Biochemist: The target is an HTH cro/C1-type domain-containing protein from Eubacteriales: METLKHKPYMKLKGKMKENNIIANDLAHLLNISSTAVLQKINGQSDFFLSEATKIVNEYNWKYEIFLN

The starting antibody Fv is: VH: QVQLVQSGAEVKKPGASVKVSCKASGYTSTDALSSWVRQAPGQGIEWMGWILVDSGNTNYAQKVQGRVTMTTDRSTSTAYMDLRSLRSDDTAVYYCARGPFGDDDYGIYFDGMEVWGQGTTVTVSS VL: DVVMTQSPLSLPVTLGQPASISCRSSQSLLDSDGNTYLNWFQQRPGQSPRRLIYKVSNRDSGVPDRFSGSGSGTDFTLKISRVEAEDVGFYYCMQSAFKPFTFGGGTKVEIK

Here is the predicted structure of the unmutated complex.
């Protein structure tokens, strides 16, 4: 049983769906596994600031997508 | 040489607002992050938030979320922190800090807190 | 948010003697890029903070070599090999691995 570190990033999920971006795309961008990406999105772990910054810069998004 | 000069001390009543400015001189185009912290009398440093200078992307501490707005004016090299609905526990010295953010070509990560302003005392009292 | 815990809160030292300040984070600061984003700041009485050390052990320009940092994961140490009068003040660890940035509660170094 895993206790969540944060609520799932629903704004990030929405941006991904809107732009046809899947977990594997972020996995390649961040050089981590798709499983690790899903865990970070769903609150089992969190993105490092470096990882969040790569996502924001790659897609020209706002850091606000990591707010719940 | 880079310097950050902040606006002068402010005395405010509860419920008012304060806008602190932070003007940079000698800064280069590599300056990417502007951060704000505060330090209540006899207390430690509390992070309030930051703003990416070029994009305007912001991140605020949850404790001040909804009461704070951070902006930049690139034409004057000035950052602003506007704190609204002031309470007595907002009494503090407010500092701005700036610097490069993220990795450079050598893999050195910068946290944007290379240079600090002199501080602005904000006192909130009845 | 990542909680940063410093000890001791107060550290009286004799001039010329070593000082050691501990900092612990509530989660690992080791990034997948292999870097550990733990920084140290000094605040002399009546002055603004000044960064001393970034990424655990890298001294900023102009910082004397008597200051050194070490540690990994969640446990970090700032050492002053021989305390000088100018080293009096507060010392803060700060993590920049996760947003938002968070500081430790501070350690007051004073000459006894």
């Amino acid at each position: 049983m895993e206790t969540l570190k944060h609520k799932p990033y629903m704004k990030l999920k929405g941006k991904m769906k809107e732009n046809n971006i899947i977990a594997n795309d972020l996995a390649h961008l961040l050089n981590i596994s798709s499983t690790a990406v899903l865990q970070k999105i769903n609150g089992q772990s969190d993105f490092f600031l470096s990882e969040a910054t790569k996502i924001v810069n790659e897609y020209n998004w706002k850091y606000e997508i990591f707010l719940n | 040489q880079v310097q950050l000069v902040q606006s002068g001390a402010e005395v405010k009543k509860p419920g008012a607002s304060v806008k602190v400015s932070c003007k940079a001189s000698g800064y280069t185009s590599t300056d990417a992050l502007s951060s704000w912290v505060r330090q209540a009398p006899g207390q430690g440093i509390e992070w309030m938030g930051w703003i990416l200078v070029d994009s305007g992307n912001t991140n605020y501490a949850q404790k001040v979320q909804g009461r704070v707005t951070m902006t930049t004016d690139r034409s004057t090299s000035t950052a602003y922190m506007d704190l609204r609905s002031l309470r007595s526990d907002d009494t503090a010295v407010y500092y701005c800090a700036r610097g490069p953010f993220g990795d450079d070509d050598y893999g050195i990560y910068f946290d944007g807190m290379e240079v600090w302003g002199q501080g602005t005392t904000v006192t909130v009292s009845s | 948010d990542v909680v940063m815990t410093q000890s001791p809160l107060s550290l009286p030292v004799t001039l010329g003697q070593p000082a050691s300040i501990s900092c612990r984070s509530s989660q690992s600061l080791l990034d997948s890029d292999g870097n550990t984003y733990l920084n140290w700041f000094q605040q002399r009485p009546g002055q603004s903070p000044r960064r001393l050390i970034y990424k655990v052990s890298n001294r900023d320009s102009g910082v004397p070599d008597r200051f050194s940092g070490s540690g990994s994961g969640t446990d970090f140490t700032l050492k002053i090999s021989r305390v000088e009068a100018e080293d009096v003040g507060f010392y803060y660890c700060m993590q920049s691995a996760f947003k938002p940035f968070t500081f430790g509660g501070g350690t007051k170094v004073e000459i006894k």

Where do they meet?

Structural biologist: The light chain covers the target's Asp46 to Glu51, where a loop enters a helix and presents Phe47, Phe48 and Leu49. Heavy CDR-H2 meets the target's Trp61, Lys62 and Tyr63. Numbering is sequential along each chain. Every structure and outcome here comes from prediction, with nothing measured at the bench.

Biochemist: Would light S28D + F98Y be a gain or a loss for binding?

Structural biologist: A large predicted loss. Light Ser28 in CDR-L1 only grazes the target's Phe48, while light Phe98 in CDR-L3 lies against Asp46, Phe47 and Phe48. The mutant has no reliable pose. An added hydroxyl may suit that aromatic patch poorly, but the new charge could also be responsible.

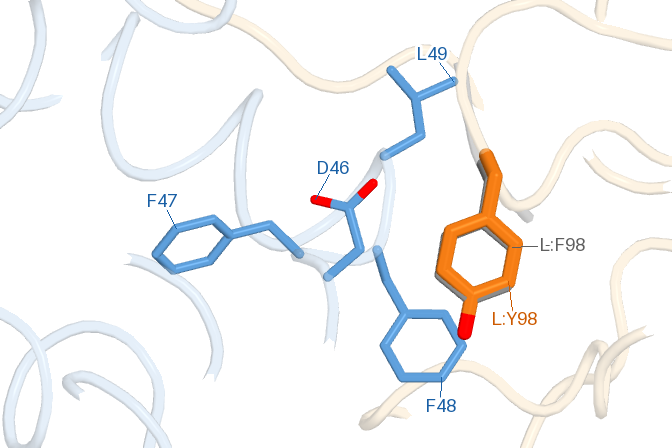
Light F98Y overlaid on the earlier pose near target Asp46 to Leu49, with the old side chain gray, the new one orange and the target blue. These views use one predicted model apiece and draw its polar contacts as dashes; the text follows the consensus of the predictions, so the two can differ.

Biochemist: Is heavy W50L + light A97W expected to enhance or reduce affinity?

Structural biologist: Expected to reduce it sharply, with no dependable pose. Heavy Trp50 in CDR-H2 rests on target Tyr63. Light Ala97 in CDR-L3 touches target Phe48 and makes a backbone-to-backbone hydrogen bond with Leu49. Leucine offers less surface, and tryptophan may force those backbones apart.

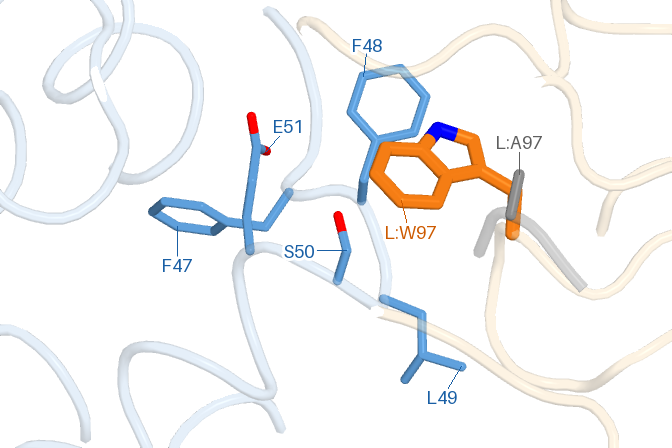
Light A97W overlaid on the earlier pose near target Phe47 to Glu51.

Biochemist: With light F101Y, should we expect the binder to improve?

Structural biologist: No, expect a steep decline. Light Phe101 in CDR-L3 sits against target Leu49, and adding one hydroxyl leaves the placement uncertain. I infer that this greasy spot has little room for a longer, more polar side chain.

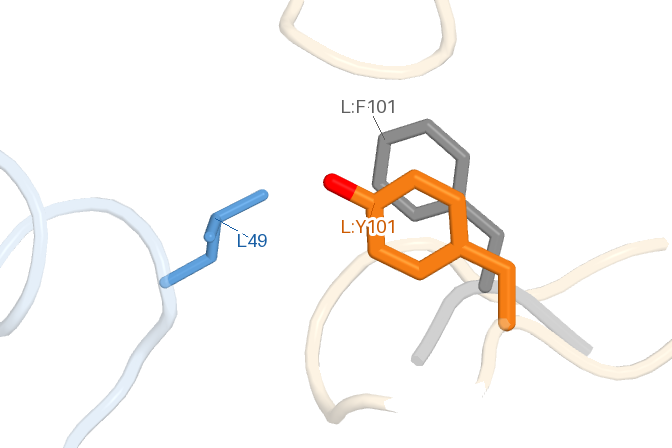
Light F101Y overlaid on the earlier pose beside target Leu49.

Biochemist: What does heavy L52F + light D31L do to the interaction?

Structural biologist: It loosens it greatly in the prediction, and no clear pose remains. Heavy Leu52 in CDR-H2 contacts target Tyr63. Light Asp31 in CDR-L1 lies on target Phe48 and hydrogen-bonds to Ser50. Leucine would remove a repulsion from nearby target Glu51, but also forfeit that bond. The heavy-chain ring may contribute too.

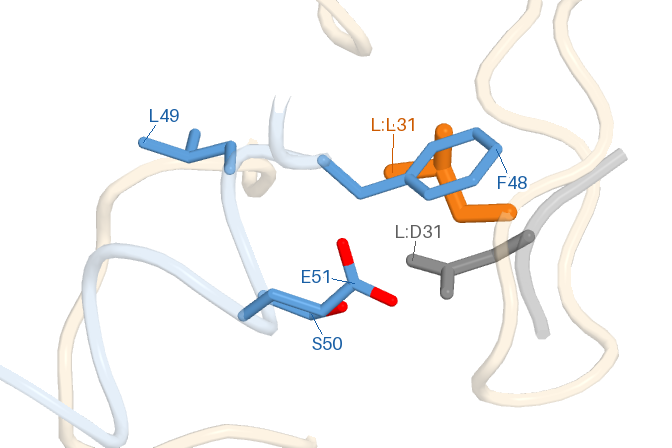
Light D31L overlaid on the earlier pose near target Phe48 to Glu51.

Biochemist: Is light L29I + S32T predicted to be the better binder?

Structural biologist: No, predicted worse, without a trustworthy pose. In CDR-L1, light Leu29 brushes target Phe48, and light Ser32 hydrogen-bonds to target Glu51. Threonine keeps the hydroxyl, but both replacements branch near the backbone and might distort the loop.

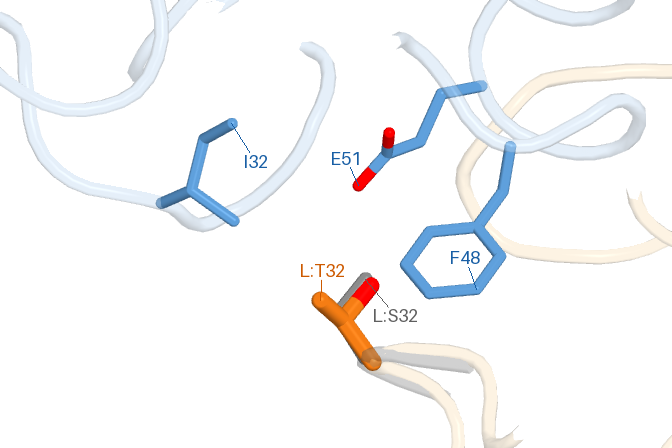
Light S32T overlaid on the earlier pose near target Ile32, Phe48 and Glu51.

Biochemist: Is light S32V + S96G a gain or a loss?

Structural biologist: A predicted loss, again with uncertain placement. Valine cannot make light Ser32's bond to target Glu51. Light Ser96 hardly reaches target Leu49, but glycine there could make CDR-L3 floppier. I cannot separate the two effects.

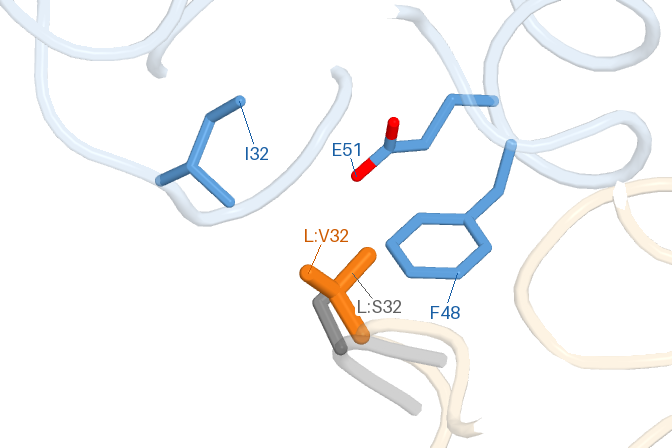
Light S32V overlaid on the earlier pose near target Ile32, Phe48 and Glu51.

Biochemist: Should light S96L raise or lower affinity?

Structural biologist: It is expected to raise it, so this becomes the reference. Leucine only skims target Leu49, as serine did, so direct contact does not explain the gain. Elsewhere, heavy Asp103 in CDR-H3 gains a hydrogen bond to target Asn57. Perhaps leucine helps the loops settle.

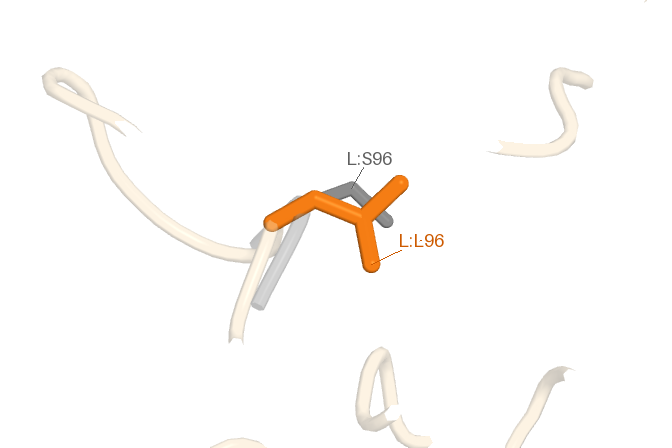
Light S96L, with no target residue close enough to be drawn.

Biochemist: If we introduce heavy F110L + light Y37W, should binding improve?

Structural biologist: Yes, improvement is expected, and both carry forward. Heavy position 110 in CDR-H3 largely withdraws from target Leu49. Light position 37 in CDR-L1, previously without steady contact, now grazes target Phe48 and Ser50. Light Asp33 gains a salt bridge to target Lys54, and heavy Asn57 packs against target Lys62. Shrinking one side chain and enlarging another may seat the Fv better, though neither is tested alone.

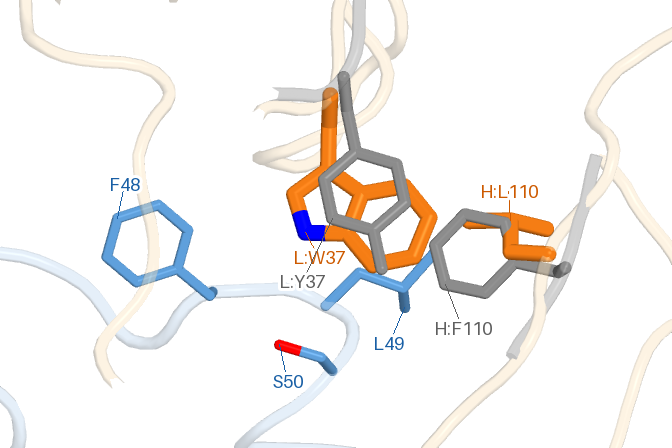
Heavy F110L + light Y37W near target Phe48, Leu49 and Ser50.

Biochemist: How does light L29W + D33R affect the interaction?

Structural biologist: It is predicted to loosen it severely, leaving no credible pose. Arginine puts a positive charge where light Asp33 in CDR-L1 pairs with target Lys54, so repulsion is plausible. Tryptophan also adds bulk at light position 29, which scarcely meets target Phe48.

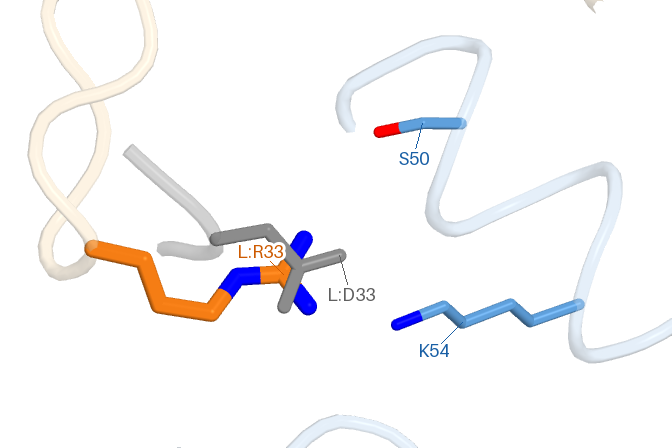
Light D33R near target Ser50 and Lys54.

Biochemist: Does heavy N57W + I108E make a better binder?

Structural biologist: No, it is predicted worse, and the pose shifts. Heavy Asn57 in CDR-H2 trades its contact with target Lys62 and its bond to the Tyr63 backbone for tryptophan packing on Leu49, Tyr63, Phe66 and Leu67. Heavy Ile108 in CDR-H3 covers target Ser50, Thr53 and Lys54, whereas glutamate holds nothing steadily.

Light Trp37 gains packing on target Ser50, and light Lys99 a salt bridge to target Asp46. But heavy Trp50 leaves target Tyr63, and heavy Phe101 leaves target Thr53. The new contacts apparently cannot repay those lost.

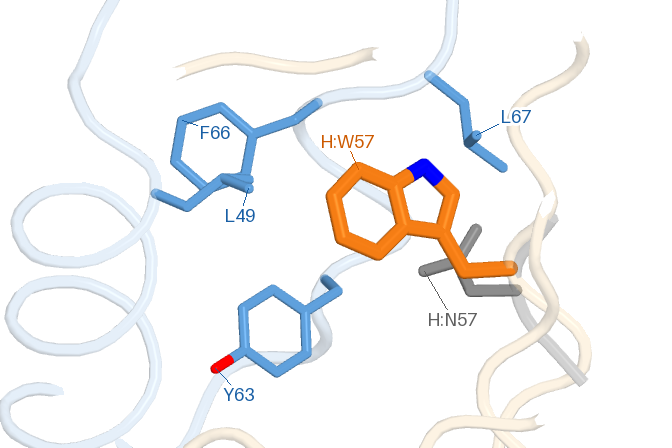
Heavy N57W near target Leu49, Tyr63, Phe66 and Leu67, with the old binder overlaid on the new pose.

Biochemist: Would heavy D103V + light F101V be a gain or a loss?

Structural biologist: A large predicted gain, giving a new reference. Heavy Asp103 by now scarcely touches target Asn57, whereas valine packs against it with no charge to desolvate. Light Val101 retreats from target Leu49, and light Lys99 now lies against that leucine. Heavy Trp50 gains a hydrogen bond to target Tyr63, and light Trp37 packs on target Ser50. The smaller light side chain may allow a closer fit, but the credit cannot be divided.

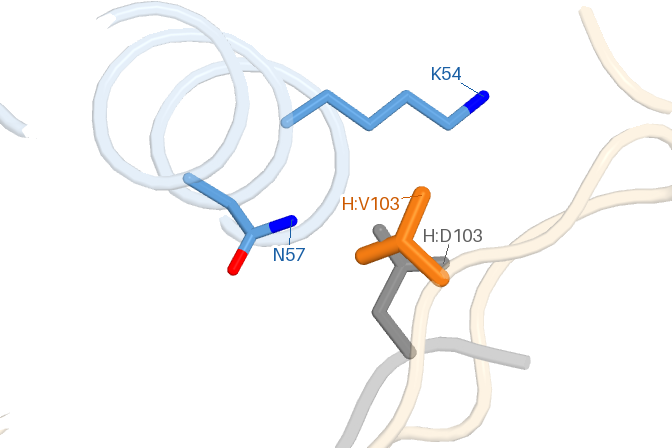
Heavy D103V near target Lys54 and Asn57.

Biochemist: Is heavy L110Y expected to enhance or reduce affinity?

Structural biologist: Expected to do neither, so the reference stands. Tyrosine keeps leucine's packing on target Ser50 and adds a hydrogen bond to its backbone, but heavy Val103 loses its packing on target Asn57. The two may cancel.

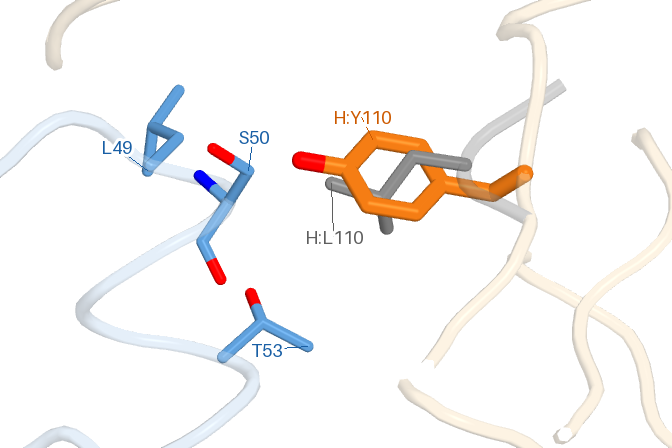
Heavy L110Y near target Leu49, Ser50 and Thr53.

Biochemist: Should we expect improvement from light Q27W + A97Y?

Structural biologist: No, expect a major decline, with no reliable placement. Light Gln27 in CDR-L1 only brushes target Lys5, while light Ala97 fits against target Phe48 and the Leu49 backbone. Both mutants with a large ring at 97 fare badly, suggesting crowding, although each carries a second mutation.

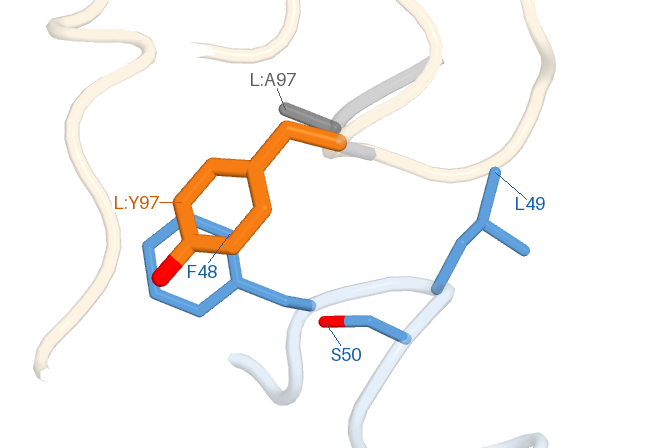
Light A97Y overlaid on the earlier pose near target Phe48, Leu49 and Ser50.

Biochemist: What does heavy L52Q do to the interaction?

Structural biologist: Nothing notable; it is predicted to hold, and the reference keeps leucine. Glutamine swaps packing on target Tyr63 for hydrogen bonds to target Asn57 and Tyr63. This spot seems to accept either kind of contact.

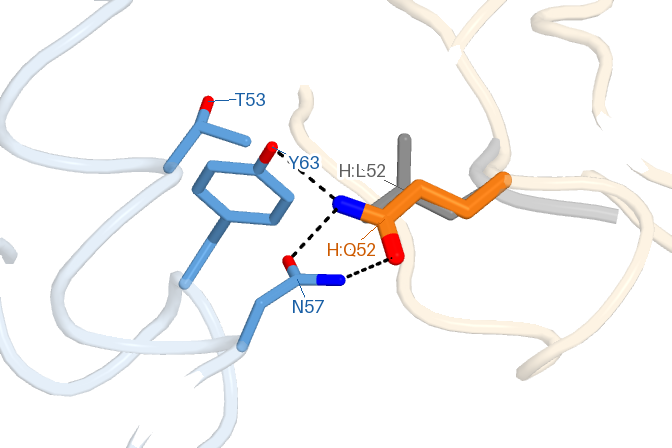
Heavy L52Q near target Thr53, Asn57 and Tyr63.

Biochemist: Is heavy L52R + light D31Y predicted to bind better?

Structural biologist: No, predicted far worse, with no convincing pose. Arginine brings length and charge beside target Tyr63, and tyrosine displaces the aspartate bonded to target Ser50. Both mutants lacking light Asp31 fall sharply, but both also enlarge heavy position 52, so the cause stays open.

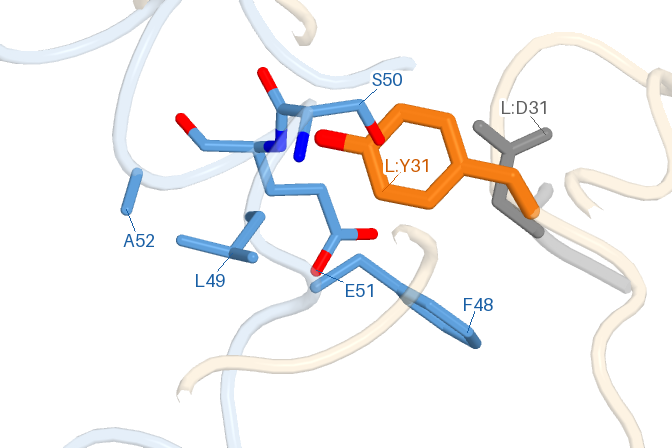
Light D31Y overlaid on the earlier pose near target Phe48 to Ala52.

Biochemist: Which design is best overall?

Structural biologist: The one with heavy D103V + F110L and light Y37W + S96L + F101V. It is predicted to bind far better than the start, with a confidently modelled interface: VH: QVQLVQSGAEVKKPGASVKVSCKASGYTSTDALSSWVRQAPGQGIEWMGWILVDSGNTNYAQKVQGRVTMTTDRSTSTAYMDLRSLRSDDTAVYYCARGPFGVDDYGIYLDGMEVWGQGTTVTVSS VL: DVVMTQSPLSLPVTLGQPASISCRSSQSLLDSDGNTWLNWFQQRPGQSPRRLIYKVSNRDSGVPDRFSGSGSGTDFTLKISRVEAEDVGFYYCMQLAFKPVTFGGGTKVEIK

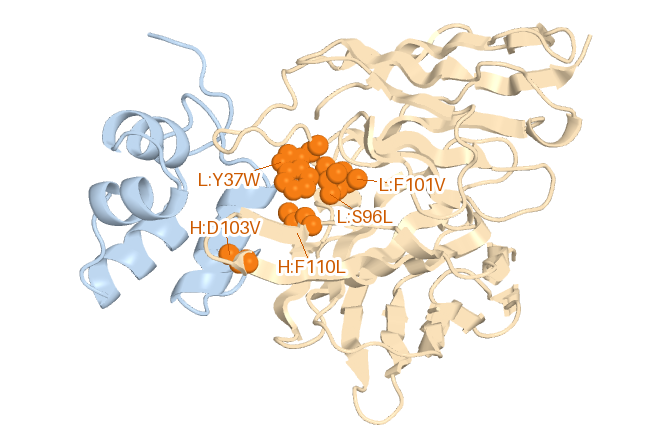
The final complex, with the target pale blue, the binder pale orange and the changed side chains as orange spheres.

Biochemist: What does this target want from a binder?

Structural biologist: Around target Asp46 to Leu49, the predictions favor aromatic light Phe98, small light Ala97 with its backbone bond, and light Lys99 lying against Leu49. They favor short polar residues in CDR-L1: Asp31 bonding to target Ser50, Ser32 now bonding to the target Leu30 backbone, and Asp33 pairing with target Lys54.

Along the target helix from Ser50 to Asn57, they favor hydrophobic packing from light Trp37 and heavy Phe101, Val103, Ile108 and Leu110. Around target Tyr63, heavy Trp50 and Asn57 supply both packing and hydrogen bonds. Heavy position 52 tolerates glutamine, and 110 tolerates tyrosine.

Avoid tyrosine at light 101, where the best design has valine. With less certainty, because these come from paired mutations, avoid large rings at light 97, positive charge at light 33, replacing light Asp31 or Ser32, and trading heavy Asn57 and Ile108 for bulk and charge.